Minibinder design against a cupin type-2 domain-containing protein

The target is a cupin type-2 domain-containing protein from Chloroflexota.

Target sequence: MTTLTQLEWRTMADDHRYLIRDMALGDTTISETVLHPDQSTKGHAHPWPEVYLCNAGEGTLYLDHDGGHPLVAGARYVIPGGVHHRVSTVKGVTFTCVFEGPRR

Starting binder sequence: GEEEEEEKEEKILEALKKAYTPEELEEKIETKKEFIEALEEMLRNPKNVSTLMSEEEYKEILKIAIKILKRKLKRAEKVLEEKLEEEEEQ

Predicted complex (target, then binder):
Amino acid sequence: MTTLTQLEWRTMADDHRYLIRDMALGDTTISETVLHPDQSTKGHAHPWPEVYLCNAGEGTLYLDHDGGHPLVAGARYVIPGGVHHRVSTVKGVTFTCVFEGPRR
Amino acid sequence: GEEEEEEKEEKILEALKKAYTPEELEEKIETKKEFIEALEEMLRNPKNVSTLMSEEEYKEILKIAIKILKRKLKRAEKVLEEKLEEEEEQ
């Protein structure tokens, strides 16, 4: 037995904006984000779909030209590939994502 | 709709066929099976290793990831089968 796959969290960012930890599953990623108060993620678009699950706190998920969507505990969204998305918060929000592709 | 989804699926399969050799696909298939097995074991014996998620949220995320990996596994298996059949015809 020369290989045993172990799934581990890896810290991708830990700064004034957020704490991001990823679990890499090859071409699929599970990611946890703590977005700190008064912060916003960068706007990004990915060719792959992304699932959002809000764990705690509250924020707003902005999609392309749509208005904001509430990101509150239990909220779930599927973002199609190619759609720009950004999260902002006043009091802080914690959310989990699943990407069907690599981190960009 | 469903026709748009089928068109996206075909594009994905064609991209996979162009991107990888049979040997590369075999490695990706085996790796995905290993990830799926690991995630299924975590689901059977859940321990929230993340301080950010409840156990219930963790299980939900694991199920989502397993579903995605299984879908990608079937794609890779389909493309591998097609590429091997094409090689046999030559």

All structures and binding effects here are computed, not measured, and may be mistaken.

Round 1 makes M53A in the starting binder, the first parent. Met53, in the loop between helices 2 and 3, rests against the target's Trp9, Glu32 and Thr96. Following M53A, the complex shows improved predicted binding, and the variant becomes the parent. Ala53 only grazes target Asn55 and Thr96, while binder Met42 gains contact with target Met23. A smaller side chain may let the loop settle more comfortably.

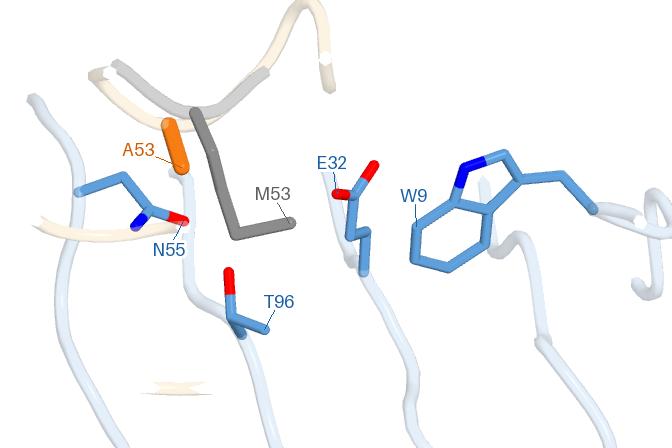
M53A with target Trp9, Glu32, Asn55 and Thr96, showing the old side chain in gray, the new one in orange and target residues in blue. Each close-up shows one of several predicted models, with close polar atoms joined by dashes; some don't hold up in repeat predictions, and the text doesn't count them.

Round 2 tries I61T in helix 3, where Ile61 sits among the target's Ile30, Leu53, Thr96 and Val98. The modelled result is a large loss in affinity, so the parent stays. The binder shifts, and Thr61 meets target Trp9 and hydrogen-bonds to Glu32 and Asn55. Threonine is probably too small and polar to anchor the helix on the original, mostly hydrophobic patch.

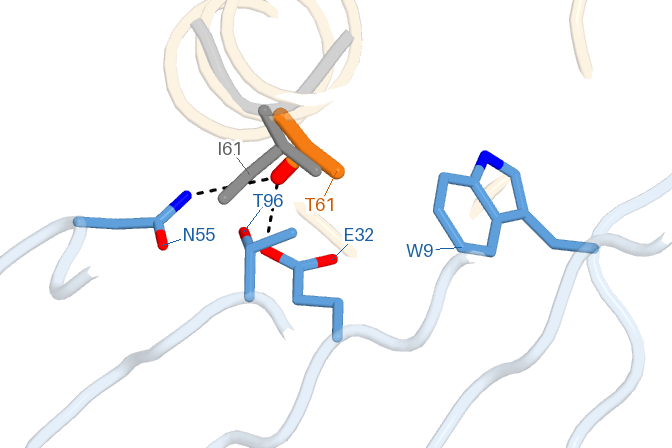
I61T with target Trp9, Glu32, Asn55 and Thr96, the old binder overlaid on the new pose.

Round 3 tests L39K in helix 2, where Leu39 touches the target's Leu7 and Leu25. The takeaway is that predicted binding deteriorates sharply, and the mutation is dropped. The variant cannot be placed reliably on the target, plausibly because burying a charge against leucines is costly.

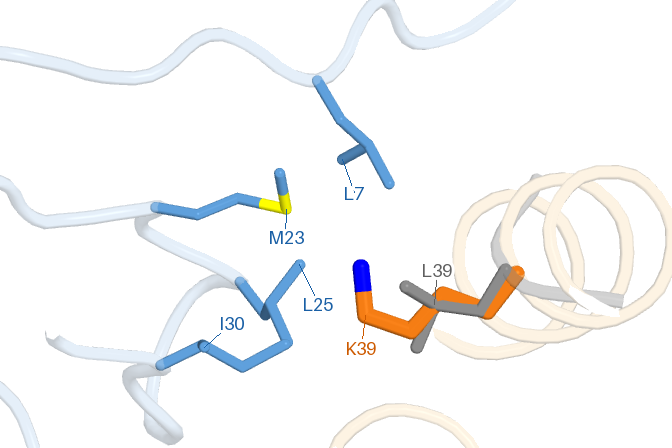
L39K overlaid on the earlier design's pose, with target Leu7, Met23, Leu25 and Ile30.

Round 4 pairs A53L with E57Q. Ala53 brushes the target's Asn55 and Thr96, while Glu57, in helix 3, lies against target Leu53 and hydrogen-bonds to Asn55. Following both mutations, predicted binding is severely impaired, and neither is kept. No dependable bound arrangement emerges. Leucine may crowd the loop, but its effect cannot be separated from that of removing the charge at 57.

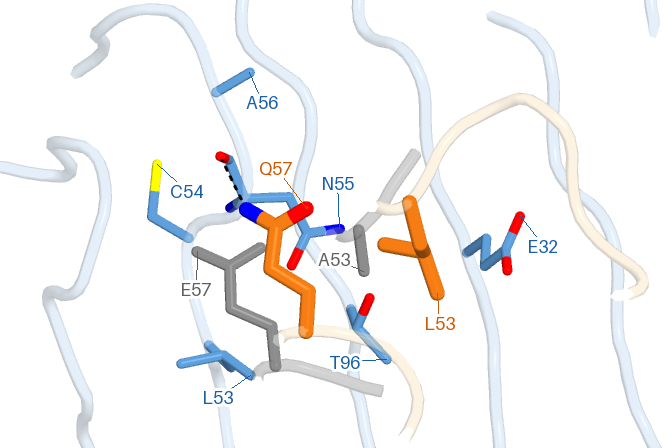
A53L and E57Q with target Glu32, Leu53, Asn55 and Thr96.

Round 5 makes M42I in helix 2, where Met42 contacts the target's Leu7 and Met23. The prediction reads as a gain in affinity, and M42I joins M53A in the parent. Ile42 keeps only the Leu7 contact, so added contacts do not explain the gain. A stiffer hydrophobic side chain may lose less freedom on binding.

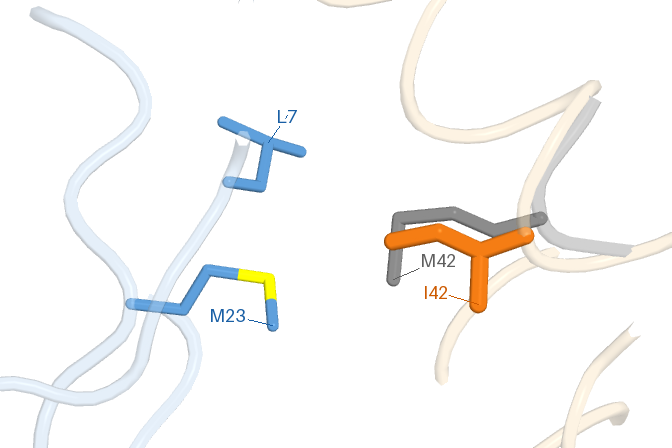
M42I with target Leu7 and Met23.

Round 6 combines E60R and I64V in helix 3. Glu60 touches the target's Leu53 and forms a salt bridge with its Arg76, and Ile64 covers target Val51 and Val98. In short, computed binding deteriorates greatly, and the parent stays. The binder's placement becomes uncertain. Arg60 would face a like charge and valine would fill less space, so either mutation could contribute.

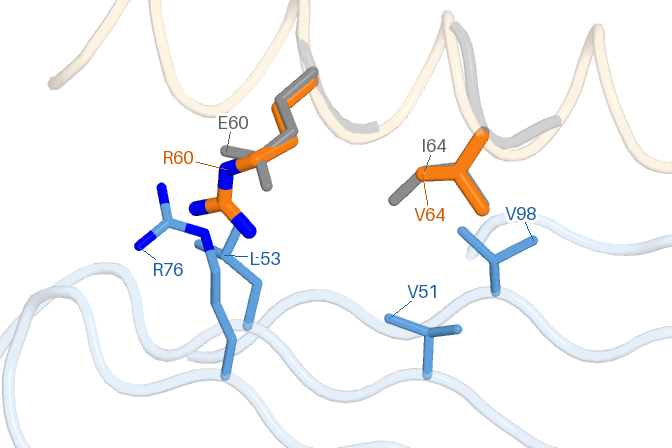
E60R and I64V overlaid on the earlier design's pose, with target Val51, Leu53, Arg76 and Val98.

Round 7 tries E60Y, changing only the glutamate beside target Leu53 and Arg76. Following E60Y, the modelled complex shows much weaker binding, and the mutation is dropped. Tyr60 still lies against Arg76 but cannot form the salt bridge, and binder Phe35 loses target Thr5 and Leu7. Aromatic contact appears to be a poor substitute for the charge pair.

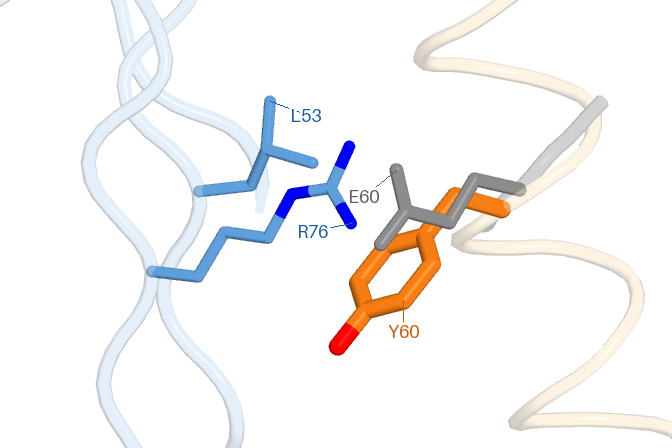
E60Y with target Leu53 and Arg76.

Round 8 pairs F35I with L52Y. Phe35, in helix 2, spans the target's Thr5, Leu7, Leu25 and Gly26, and loop residue Leu52 contacts target Glu32, with a backbone hydrogen bond. The expected result is a loss in affinity, so neither is kept. Tyr52 adds target Leu19, Arg21 and Val34, whereas Ile35 retains only Leu25. Losing the ring at 35 may outweigh the new loop contacts, though the two effects are not isolated.

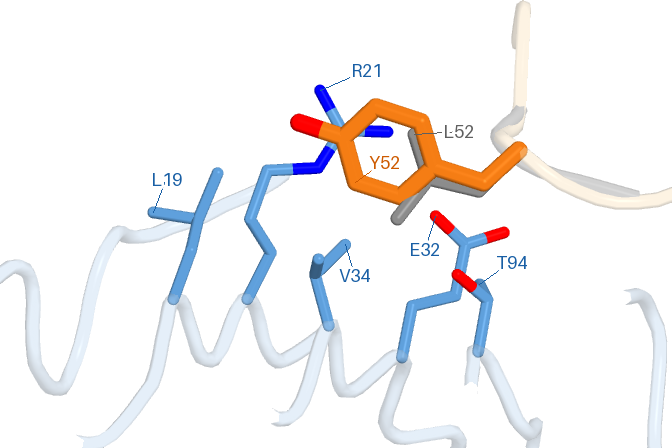
L52Y with target Leu19, Arg21, Glu32, Val34 and Thr94.

Round 9 tests A65L in helix 3, where Ala65 meets the target's Ile30. The upshot is that predicted binding deteriorates badly, and alanine stays. No convincing bound position is found. The helix probably lies too close to the target's strands to fit a leucine.

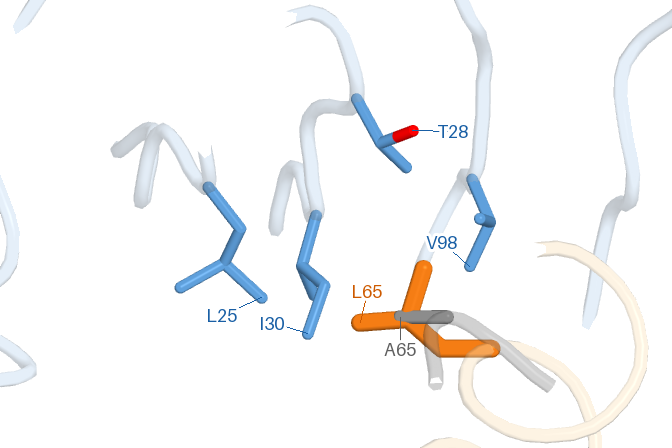
A65L with target Leu25, Thr28, Ile30 and Val98.

Round 10 makes A53S at the loop alanine, now in light contact with target Glu32, Asn55 and Thr96. Following A53S, the complex shows impaired predicted binding, and the parent stays. Ser53 does hydrogen-bond to Glu32 and Thr96, but those bonds may not repay the cost of stripping water from its hydroxyl.

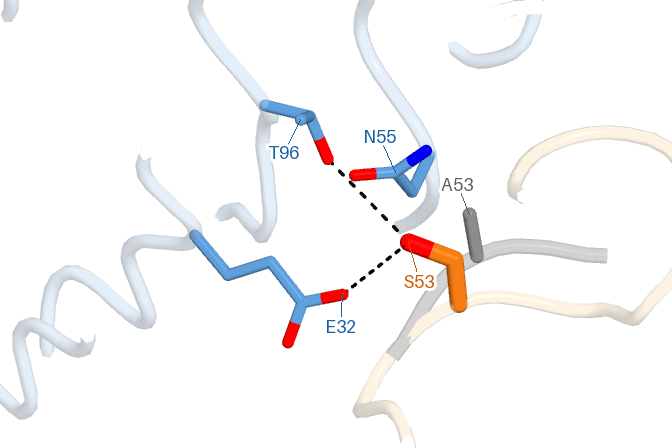
A53S with target Glu32, Asn55 and Thr96.

Round 11 tries E60K at the glutamate paired with target Arg76. The prediction points to a large loss in affinity, and the mutation is dropped. The variant has no well-defined placement. Arginine, tyrosine and lysine all remove the negative charge, which suggests that the salt bridge matters, and lysine probably adds repulsion.

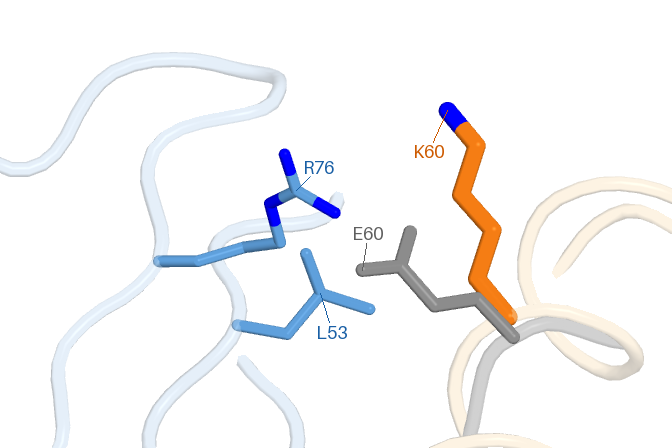
E60K with target Leu53 and Arg76.

Round 12 tests K72N in helix 3. Lys72 forms a salt bridge with the target's Asp27 and hydrogen-bonds to its Thr28 and to the backbone of Asp27 and Glu100. The takeaway is that modelled binding deteriorates steeply, so lysine stays. Asn72 only skims Glu100, and the binder shifts, with its Leu39 leaving target Leu25. Asparagine seems to lack the reach and charge to hold these target loops.

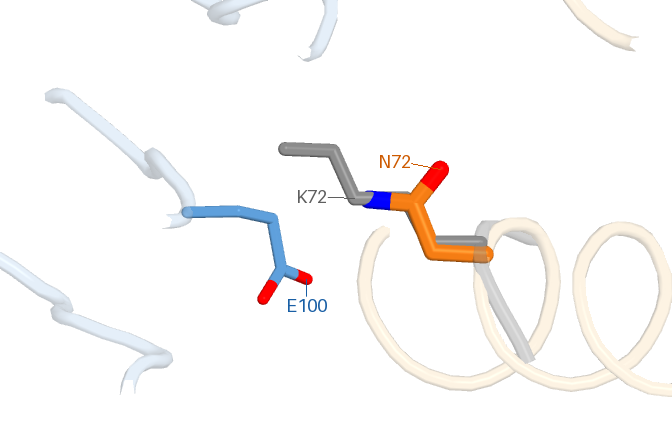
K72N with target Glu100, the old binder overlaid on the new pose.

Round 13 makes F35Y, adding a hydroxyl to the ring that covers target Thr5, Leu7, Leu25 and Gly26. Following F35Y, computed binding is impaired, and the parent stays. Tyr35 keeps all but Thr5, while binder Glu34 loses its hydrogen bond to that threonine and binder Ile42 leaves Leu7. The hydroxyl may nudge the target's N-terminal segment away.

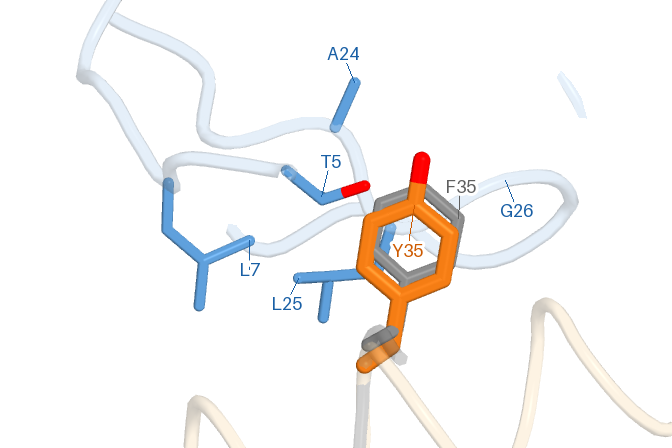
F35Y with target Thr5, Leu7, Ala24, Leu25 and Gly26.

Round 14 tries A65S at the alanine facing target Ile30. The modelled result is a large drop in affinity, and the mutation is not kept. As with leucine, the binder cannot be positioned with confidence. Since serine is small, the site appears to reject polarity as well as bulk, and serine's weaker helix preference may add to this.

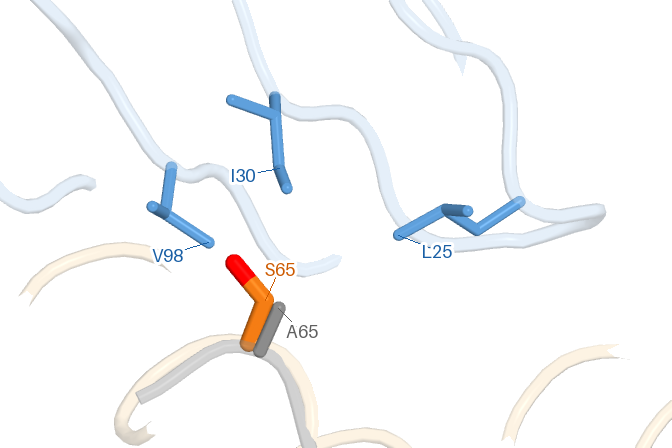
A65S overlaid on the earlier design's pose, with target Leu25, Ile30 and Val98.

Round 15 tests F35L, replacing the ring that bridges target Thr5 and Leu7 to Leu25 and Gly26. In short, predicted binding deteriorates heavily, and phenylalanine stays. Leu35 reaches only Leu25, as Ile35 did. Hydrophobicity alone seems insufficient, since only the aromatic side chains tried span both target segments.

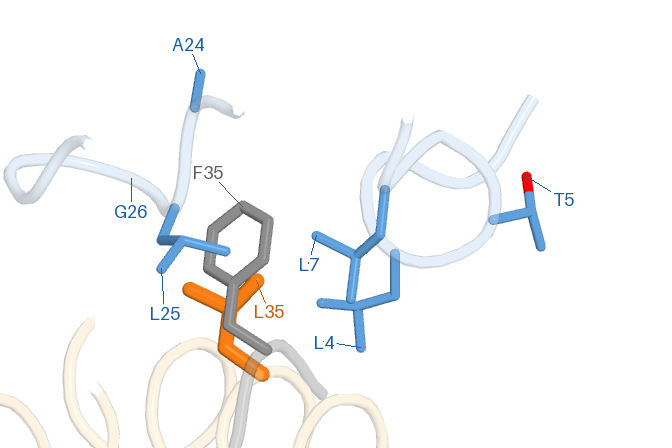
F35L with target Thr5, Leu7, Leu25 and Gly26.

Round 16 combines T51S and E57V. Loop residue Thr51 hydrogen-bonds to the target's Glu32, and Glu57 contacts target Leu53 and hydrogen-bonds to Asn55. Following the pair, the complex shows improved predicted binding, and both enter the parent. Ser51 keeps the Glu32 bond and adds target Trp9, while Val57 rests on Leu53 and Asn55. Binder Ser50 and Ser54 gain backbone hydrogen bonds to target Arg21 and Asn55, respectively. Smaller side chains may let the loop lie closer, though neither mutation can be credited alone.

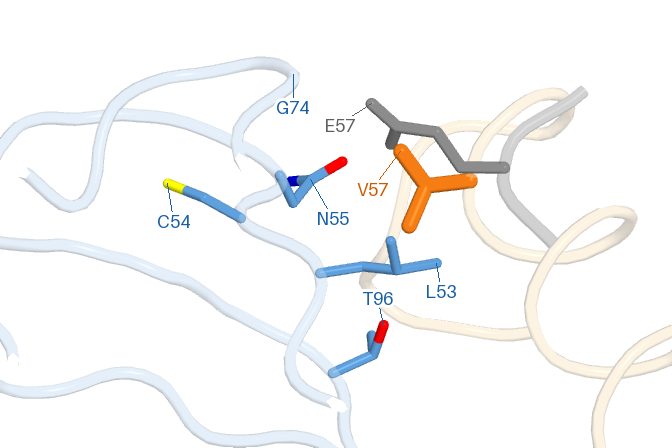
E57V with target Leu53, Cys54, Asn55, Gly74 and Thr96.

Round 17 pairs E34N with E88A. Glu34, in helix 2, now only brushes the target's Thr5, and Glu88, in helix 3, makes no lasting target contact. The prediction suggests no real difference in affinity, and the parent stays. Asn34 and Ala88 are just as peripheral, which likely explains the tolerance.

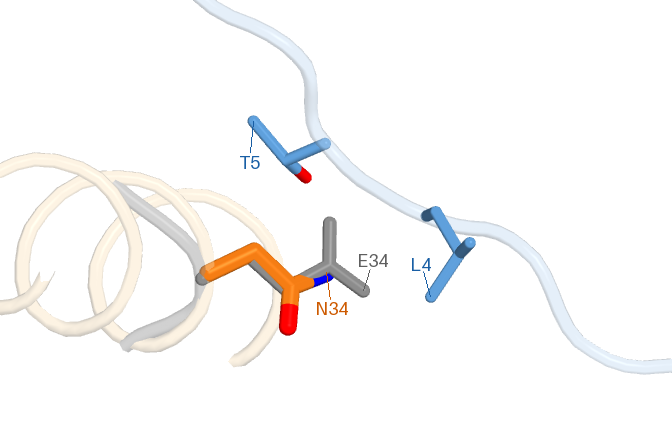
E34N with target Leu4 and Thr5.

Round 18 makes I42E at the isoleucine resting on target Leu7. The upshot is that computed binding deteriorates, so isoleucine stays. Glu42 still touches Leu7, but the binder's loop loses hydrogen bonds from Ser50 to target Trp9 and Arg21 while gaining others. A carboxylate is probably a poorer neighbor for leucine.

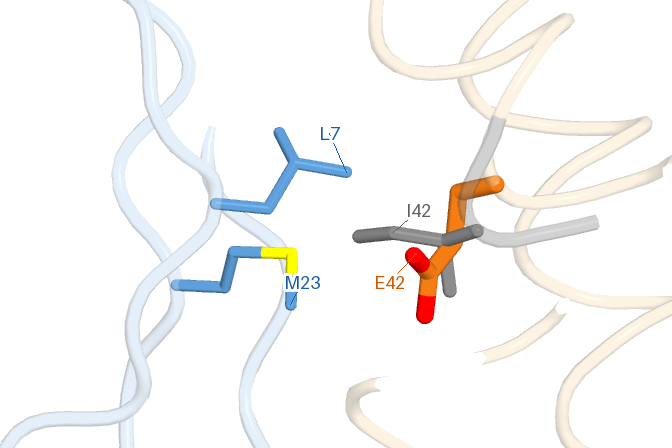
I42E with target Leu7 and Met23.

Round 19 tries I61T on the current parent, whose Ile61 contacts target Ile30, Leu53, Thr96, Cys97 and Val98. Following I61T, predicted binding is greatly impaired, and the mutation is dropped. Thr61 keeps Leu53 and Thr96 and hydrogen-bonds to target Asn55, but loses the rest. As in round 2, polar bonding apparently cannot replace the hydrophobic anchor.

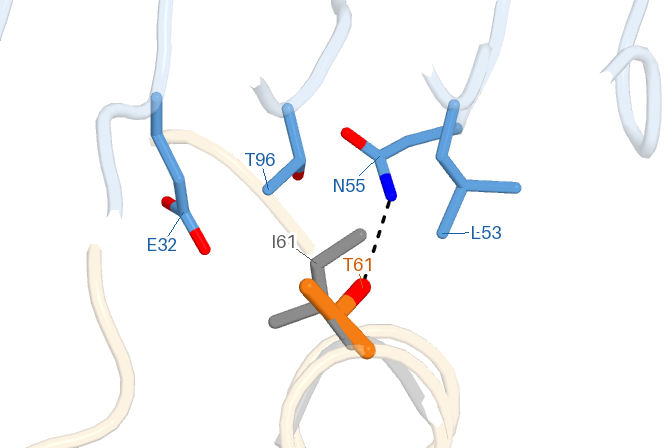
I61T with target Glu32, Leu53, Asn55 and Thr96, the old binder overlaid on the new pose.

The best design is the round 16 variant, carrying M42I, T51S, M53A and E57V. It is predicted to bind far better than the start, with a confidently modelled interface.

Final binder sequence: GEEEEEEKEEKILEALKKAYTPEELEEKIETKKEFIEALEEILRNPKNVSSLASEEVYKEILKIAIKILKRKLKRAEKVLEEKLEEEEEQ

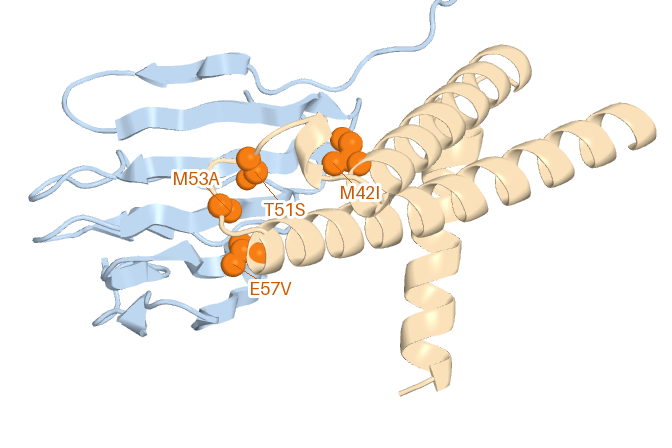
The final complex, with the target in pale blue, the binder in pale orange and side chains that differ from the start as orange spheres.

The predictions favor a closely fitted hydrophobic center. On binder helix 3, that means isoleucine at 61 against the target's strands and alanine at 65 against its Ile30. Binder Ile64, Ile68 and Leu69 extend this surface, though none is tested alone. On helix 2, they favor phenylalanine at 35, leucine at 39 and isoleucine at 42, together covering target Leu7 and Leu25.

Around that center, they favor complementary charges, with binder Glu60 facing target Arg76 and binder Lys72 facing target Asp27. In and beside the binder's loop, compact residues fare best: alanine at 53, and serine at 51 together with valine at 57. The changes to avoid, on these predictions, are polar or charged groups in the hydrophobic center, bulk or a hydroxyl at 53 or 65, loss of the ring at 35, and removal of either charge pair.